Nanobody variants against a Burkholderiales NIPSNAP family protein

The target is a NIPSNAP family protein from Burkholderiales. The modelled binding site spans helices carrying charged and aromatic side chains, and strands with exposed backbone.

Target sequence: MPHERNDKAAMKLVEVRTYRLKPDCAERFIAAVHMALPLVRASGMDVVAFGRSDHEHESFFLIRAFDSREQLVAQQDAFYGSDAWRQGPRAGLIDCLDTYANTLLWLTEAAVDALRANHQV

Starting nanobody (VHH): EVQLVESGGGLVQPGGSLTLSCAASGFTFSMYNMAWYRQAPGKKRELVAYIDIDGFTKYMKSVKGRFTISRDNAKNSVYLQMNSLRAEDTAVYYCAAQFEGGSVDYWGQGTLVTVSS

Predicted complex (target, then binder):
């Protein structure tokens, strides 16, 4: 069968999420994230990076990568609707948040891999 | 205590317009995706319009181009502008809030929209 070369397959839709925490919530937040990230990964989502933001106030970032907006919606709807999330770390995570925001952008796979390499936990 | 309070429902003629509002309290509004659902008597509640925390919107096919969902984080409010109303738009409209994806976390009590000549 002829193979298909798709240069768009080398690009990833990257979600950069930032969290701003309520005061004195970092330990509780990190505990909730520590519970959540293995579940996120087990659901098939590509967790590229997580870490503390270099801010005066408590702030963190989460970076995930997807093949498309459709994959992002499908994977996130499945995970955030799951019992493992809703009966597990969800309440603890929400309780810690002042706000959060998402930025979506297209990056090359090489750029994603560089982010992954620089933010390994 | 979480509250979602809809307003703006009423009786309107076919082809008319109506704006629904939903005022939220008791949670950090900017962290929640917001939606409008509707339910006619004897029918299943269905998603009408959705807006996420980033402002991306989705609409059911029969209302796309006629309805517009918007949010104002400074006022903790979500709106539904309904234009070119039809008899089949008659329903109770519910404001809904959802953290991330999956199931709706909070529901309003609803506001009735009646489209009749």
């Amino acid at each position: 069968m002829p193979h298909e070369r798709n240069d768009k397959a080398a690009m990833k839709l990257v979600e950069v999420r930032t969290y701003r925490l309520k005061p004195d919530c970092a330990e509780r937040f990190i505990a909730a994230v520590h519970m959540a990230l293995p579940l996120v990964r087990a659901s098939g989502m590509d967790v590229v990076a997580f870490g503390r933001s270099d801010h005066e106030h408590e702030s963190f970032f989460l970076i995930r990568a997807f093949d498309s907006r459709e994959q992002l919606v499908a994977q996130q709807d499945a995970f955030y609707g799951s019992d493992a999330w809703r009966q597990g770390p969800r309440a603890g995570l929400i309780d810690c948040l002042d706000t959060y925001a998402n930025t979506l952008l297209w990056l090359t796979e090489a750029a994603v891999d560089a982010l992954r390499a620089n933010h390994q936990v | 205590e979480v509250q979602l309070v809809e307003s703006g429902g009423g009786l309107v003629q076919p082809g008319g317009s109506l704006t629904l509002s939903c005022a939220a309290s008791g949670f950090t509004f900017s962290m929640y995706n917001m939606a409008w659902y509707r339910q006619a008597p004897g029918k299943k509640r269905e998603l009408v319009a959705y807006i996420d925390i980033d402002g991306f919107t989705k609409y059911m096919k029969s209302v796309k181009g006629r309805f517009t969902i918007s949010r104002d984080n400074a006022k903790n409010s979500v709106y539904l502008q309904m234009n070119s109303l039809r008899a089949e738009d008659t329903a109770v409209y519910y404001c809904a809030a959802q953290f991330e994806g999956g199931s709706v976390d909070y529901w309003g009590q609803g506001t009735l929209v009646t489209v009749s000549s």

Residues are numbered sequentially along each chain, without an antibody numbering scheme. Structures and outcomes are computed, so a predicted interface score decides each comparison, not an assay. Each variant is made from and compared with the template, the best design so far.

1. What does Ser103Arg do in the binder's CDR3, where serine only grazes target Arg86? The variant ranks higher and becomes the template. Arginine forms a salt bridge with target Asp83, hydrogen-bonds to the Gly81 backbone, and rests against Gly81 and Arg86. These contacts may help, despite the like charge of Arg86, though a change in loop shape could also contribute.

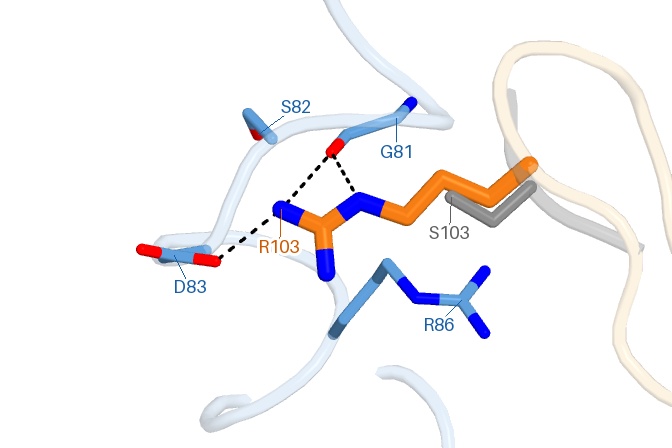
Ser103Arg, with the old side chain gray, the new one orange, and target Gly81, Ser82, Asp83 and Arg86 blue. In every panel, a dashed line is a polar contact in that particular model; the discussion ignores those that don't recur across predictions.

2. How does Arg103Pro fare, replacing the arginine that meets target Gly81, Asp83 and Arg86? It scores about level with the template, which keeps Arg103. Proline only brushes Gly81 and Arg86, while binder Glu100 gains contact with target Tyr100. Arginine's polar contacts thus seem dispensable, perhaps because proline compensates by stiffening the loop.

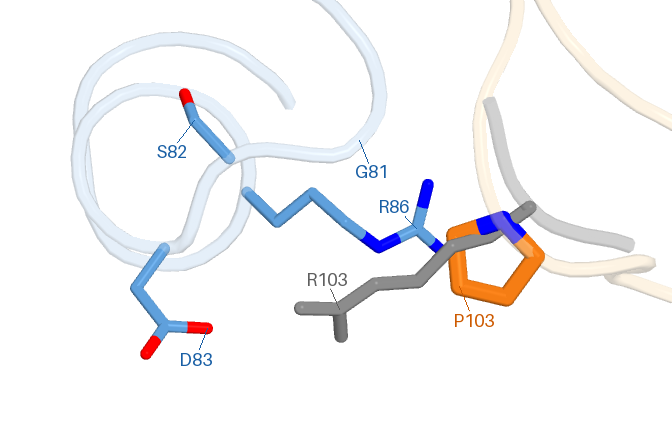
Arg103Pro beside target Gly81, Asp83 and Arg86.

3. Binder Asp105, in CDR3, forms salt bridges with target Arg86 and Arg90. What follows from Asp105Tyr? The variant ranks far lower, and the nanobody cannot be placed reliably. Neutral, bulky tyrosine is probably a poor substitute for a carboxylate between arginines.

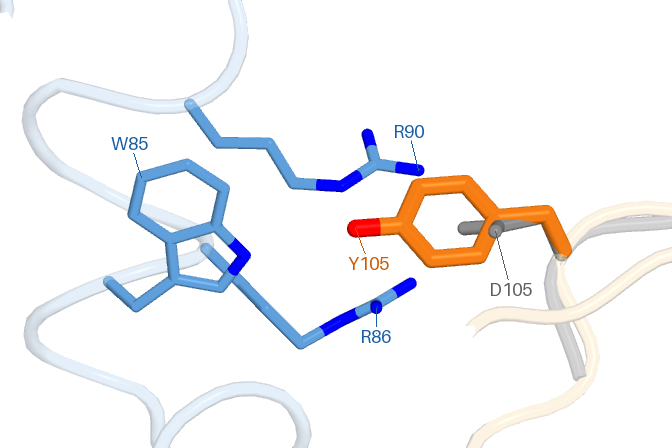
Asp105Tyr laid onto the template's pose, with target Trp85, Arg86 and Arg90.

4. What happens when Glu100Asp shortens the CDR3 side chain that pairs with target Arg17 and lies against Tyr80? The result is expected to be a weaker binder. Aspartate still touches Tyr80, hydrogen-bonds to target Trp85, and pairs with Arg86 and Arg90 instead. The reach to Arg17 appears to be worth more than these replacements.

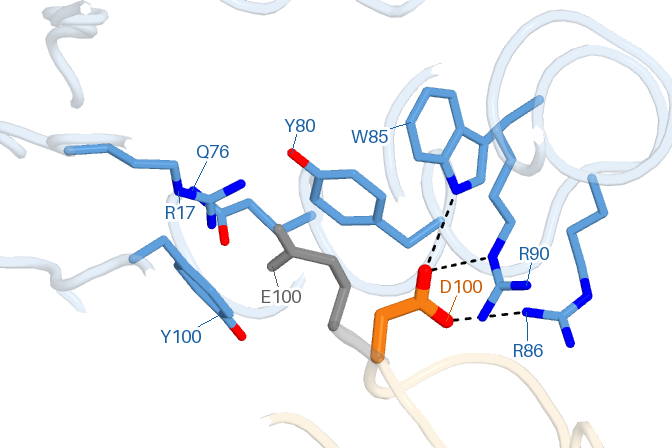
Glu100Asp among target Arg17, Tyr80, Trp85, Arg86 and Arg90.

5. Binder Tyr32, in CDR1, has no lasting contact with the target. Where does Tyr32Val rank? It scores below the template. Valine makes no steady contact either, but binder Phe99 loses target Ile94 and Tyr100, and binder Glu100 trades target Arg17 for Trp85 and Arg86. The tyrosine may therefore hold CDR3 in position.

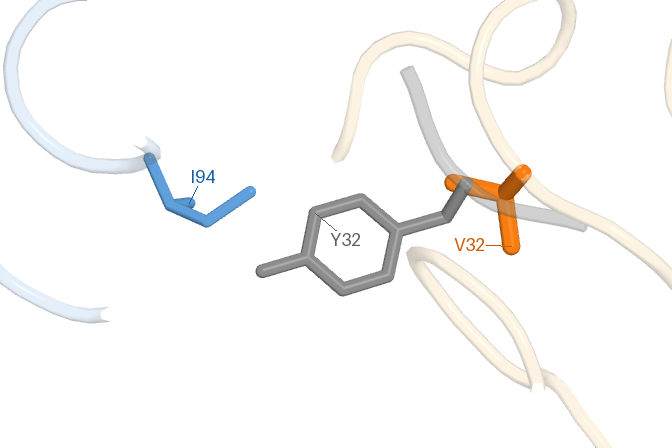
Tyr32Val with target Ile94.

6. Binder Met31, in CDR1, lies against target Leu97, Thr99 and Tyr100, with a backbone hydrogen bond to the last. What does Met31Asn bring? It is superior by the score and joins Arg103 in the template. Asparagine keeps the Tyr100 contacts and hydrogen-bonds to the backbone of target Asp98, while binder Asp54 gains a hydrogen bond to the backbone of target Asn102. A small amide plausibly suits this exposed strand better than a hydrophobic chain.

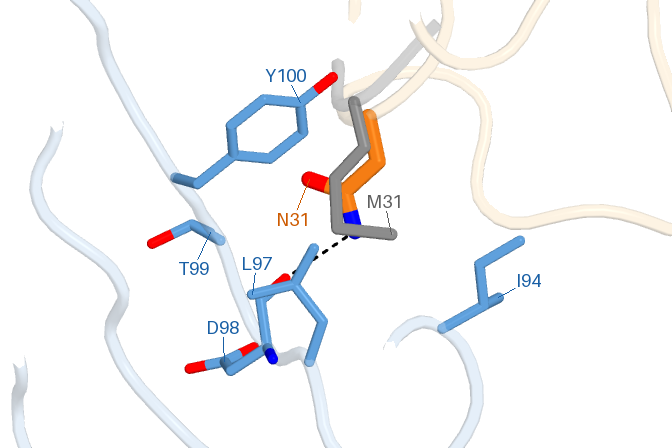
Met31Asn beside target Leu97, Asp98, Thr99 and Tyr100.

7. How does Glu100Asn compare, putting an amide where the binder's acid meets target Arg17 and Tyr80? It ranks far lower. Asparagine stays against Tyr80 and hydrogen-bonds to target Arg17 and Tyr100, but neutral hydrogen bonds apparently cannot replace the salt bridge.

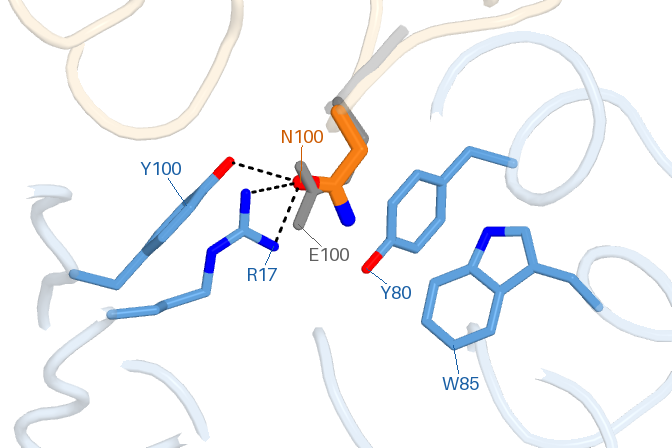
Glu100Asn with target Arg17, Tyr80, Trp85 and Tyr100.

8. With Asn31 in place and binder Glu100 still meeting target Arg17 and Tyr80, what does Glu100Asp do? It scores far below the template. Aspartate again swaps Arg17 for target Trp85, Arg86 and Arg90. Binder Asp54 also loses target Asn102, and binder Phe99 loses Trp85, suggesting that the shorter acid unsettles the wider interface.

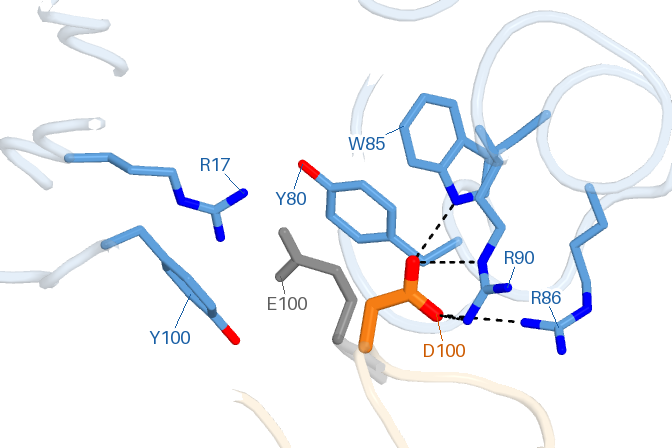
Glu100Asp amid target Arg17, Tyr80, Trp85, Arg86 and Arg90.

9. What comes of Asn31Tyr, at the binder residue that hydrogen-bonds to target Asp98 and Tyr100? A much weaker binder is expected. The nanobody adopts a different pose, with the tyrosine against target Ala31 and His34. The ring may be too large for the place that asparagine and methionine occupy.

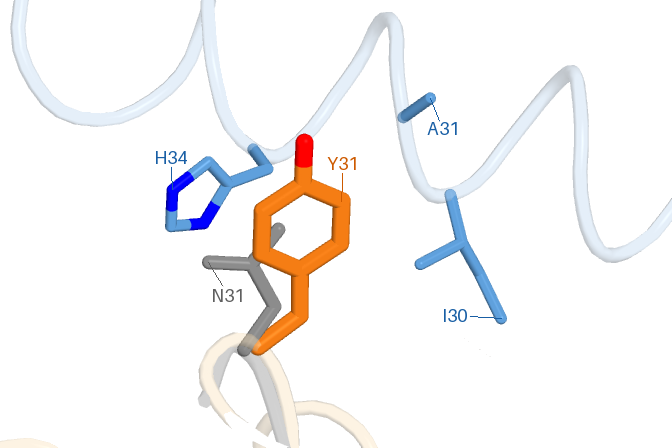
Asn31Tyr, with the old binder laid onto the new pose, near target Ile30, Ala31 and His34.

10. Binder Phe99, in CDR3, nestles among target Trp85, Ile94, Leu97 and Tyr100. What is the effect of adding a hydroxyl through Phe99Tyr? The variant is far inferior by the score. Tyrosine keeps the same neighbours, but binder Asp54 loses its contacts with target Asn102. Burying a polar group in this hydrophobic patch may be costly and may shift the binder.

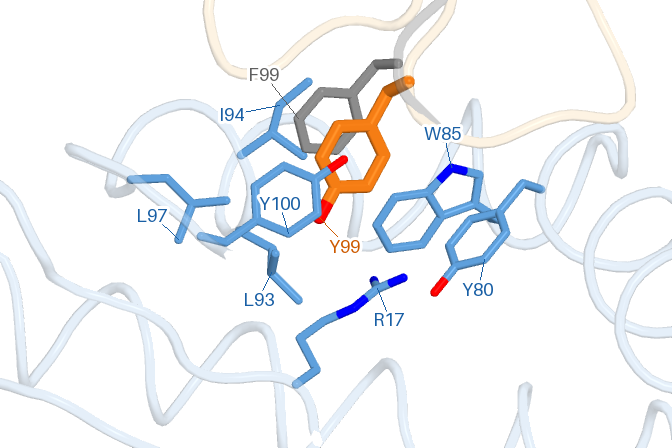
Phe99Tyr among target Trp85, Ile94, Leu97 and Tyr100.

11. In the binder's CDR2, Ile53 leans on target Tyr100. How does Ile53Trp fare? It ranks far lower, with no dependable binding geometry. The large indole probably cannot fit where isoleucine meets the strand.

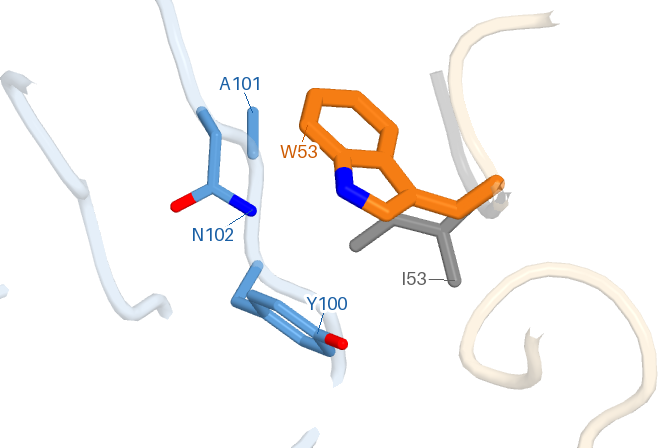
Ile53Trp beside target Tyr100, Ala101 and Asn102.

12. Binder Gly102, in CDR3, makes a backbone hydrogen bond to target Asp77. What happens when Gly102Leu adds a side chain? The variant scores far below the template. Leucine keeps the bond and presses against Asp77, while binder Asp54 loses its packing with target Asn102. The loop may need glycine's small size or backbone freedom.

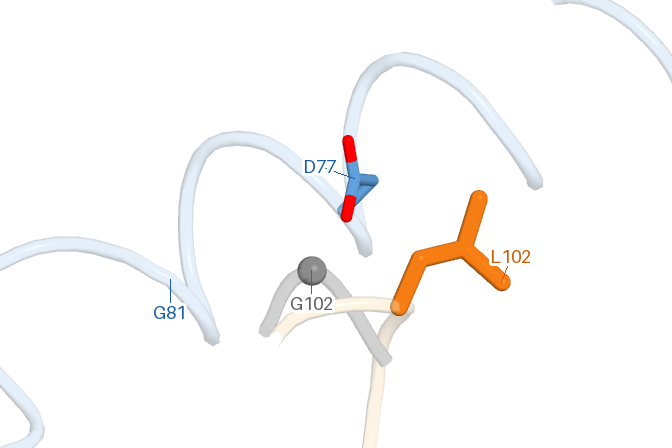
Gly102Leu with target Asp77 and Gly81.

13. What about Gly102His, which offers a polar ring at the same contact with target Asp77? It too ranks far lower. Histidine keeps the backbone bond and adds packing and a hydrogen bond with Asp77, yet binder Asp54 loses its hold on target Asn102. As with leucine, fitting in a side chain seems to cost more than its contacts return.

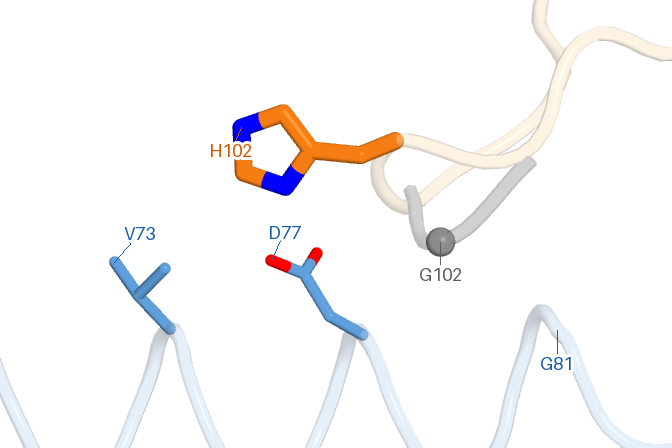
Gly102His with target Val73, Asp77 and Gly81.

14. Binder Asp54, in CDR2, touches target Ala101 and Asn102 and hydrogen-bonds to the latter's backbone. Where does Asp54Phe land? It is expected to be a much weaker binder. Phenylalanine touches the same residues but cannot form that hydrogen bond, a likely cause of the drop.

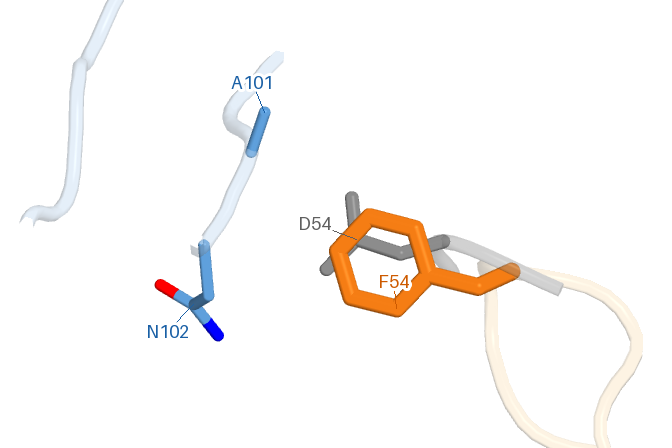
Asp54Phe beside target Ala101 and Asn102.

15. How does Asp105Tyr fare on the template carrying Asn31, where the binder's aspartate still pairs with target Arg86 and Arg90? Again it is far inferior by the score, and its placement is uncertain. The repeat supports a need for negative charge here.

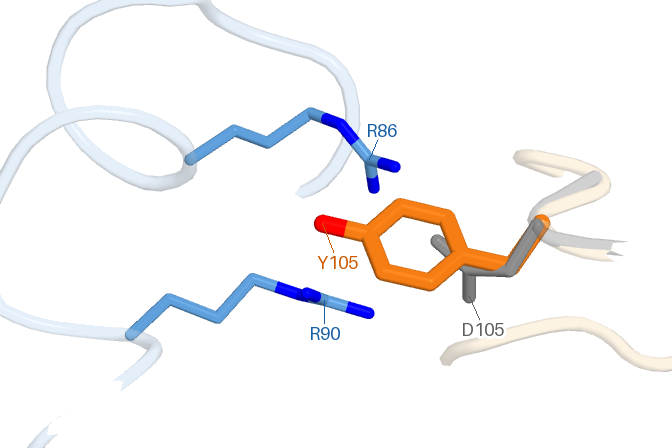
Asp105Tyr laid onto the template's pose, with target Arg86 and Arg90.

16. What does Phe99Ile do, exchanging the binder's ring among target Trp85, Ile94, Leu97 and Tyr100 for a branched chain? It scores far below the template, and no trustworthy pose emerges. Hydrophobicity alone seems insufficient, and together with the tyrosine result this suggests a need for a nonpolar ring.

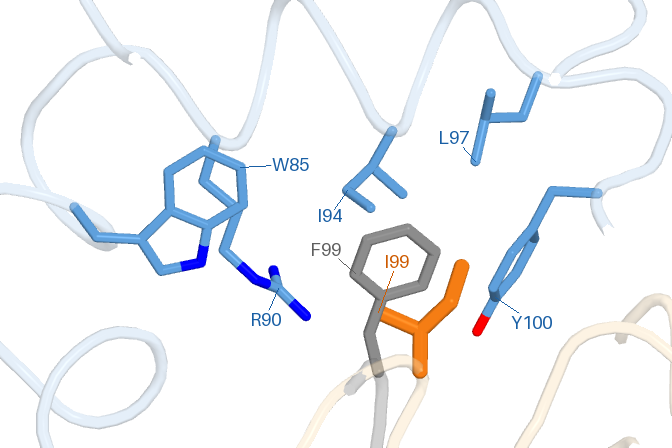
Phe99Ile with target Trp85, Ile94, Leu97 and Tyr100.

The best design carries Met31Asn + Ser103Arg. It ranks far higher than the start, and its interface is predicted with moderate confidence.

Final sequence: EVQLVESGGGLVQPGGSLTLSCAASGFTFSNYNMAWYRQAPGKKRELVAYIDIDGFTKYMKSVKGRFTISRDNAKNSVYLQMNSLRAEDTAVYYCAAQFEGGRVDYWGQGTLVTVSS

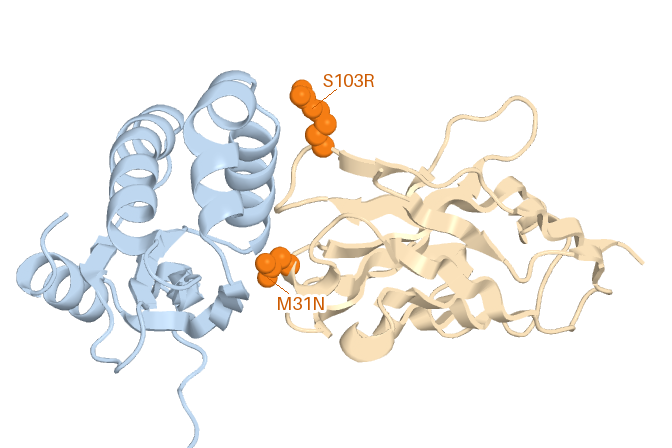
The whole final complex, target pale blue and binder pale orange, with the Met31Asn + Ser103Arg side chains as orange spheres.

Along the target's strands, the predictions favor small polar side chains that bond to backbone: binder Asn31 to target Asp98, and binder Asp54 to target Asn102. They also favor a modest hydrophobic residue, binder Ile53, against target Tyr100, and the plain ring of binder Phe99 in the hydrophobic patch, with binder Tyr32 as a likely support for CDR3.

The target's arginines call for acids: binder Glu100, long enough to reach target Arg17, and binder Asp105, facing target Arg86 and Arg90. Binder position 102 does best as glycine, while at 103 arginine outranks serine and proline does about as well as arginine. The changes to avoid are neutralizing those acids, shortening Glu100, altering the Phe99 ring, trimming Tyr32 to valine, and putting large rings at binder positions 31, 53 or 54, or bulk at 102.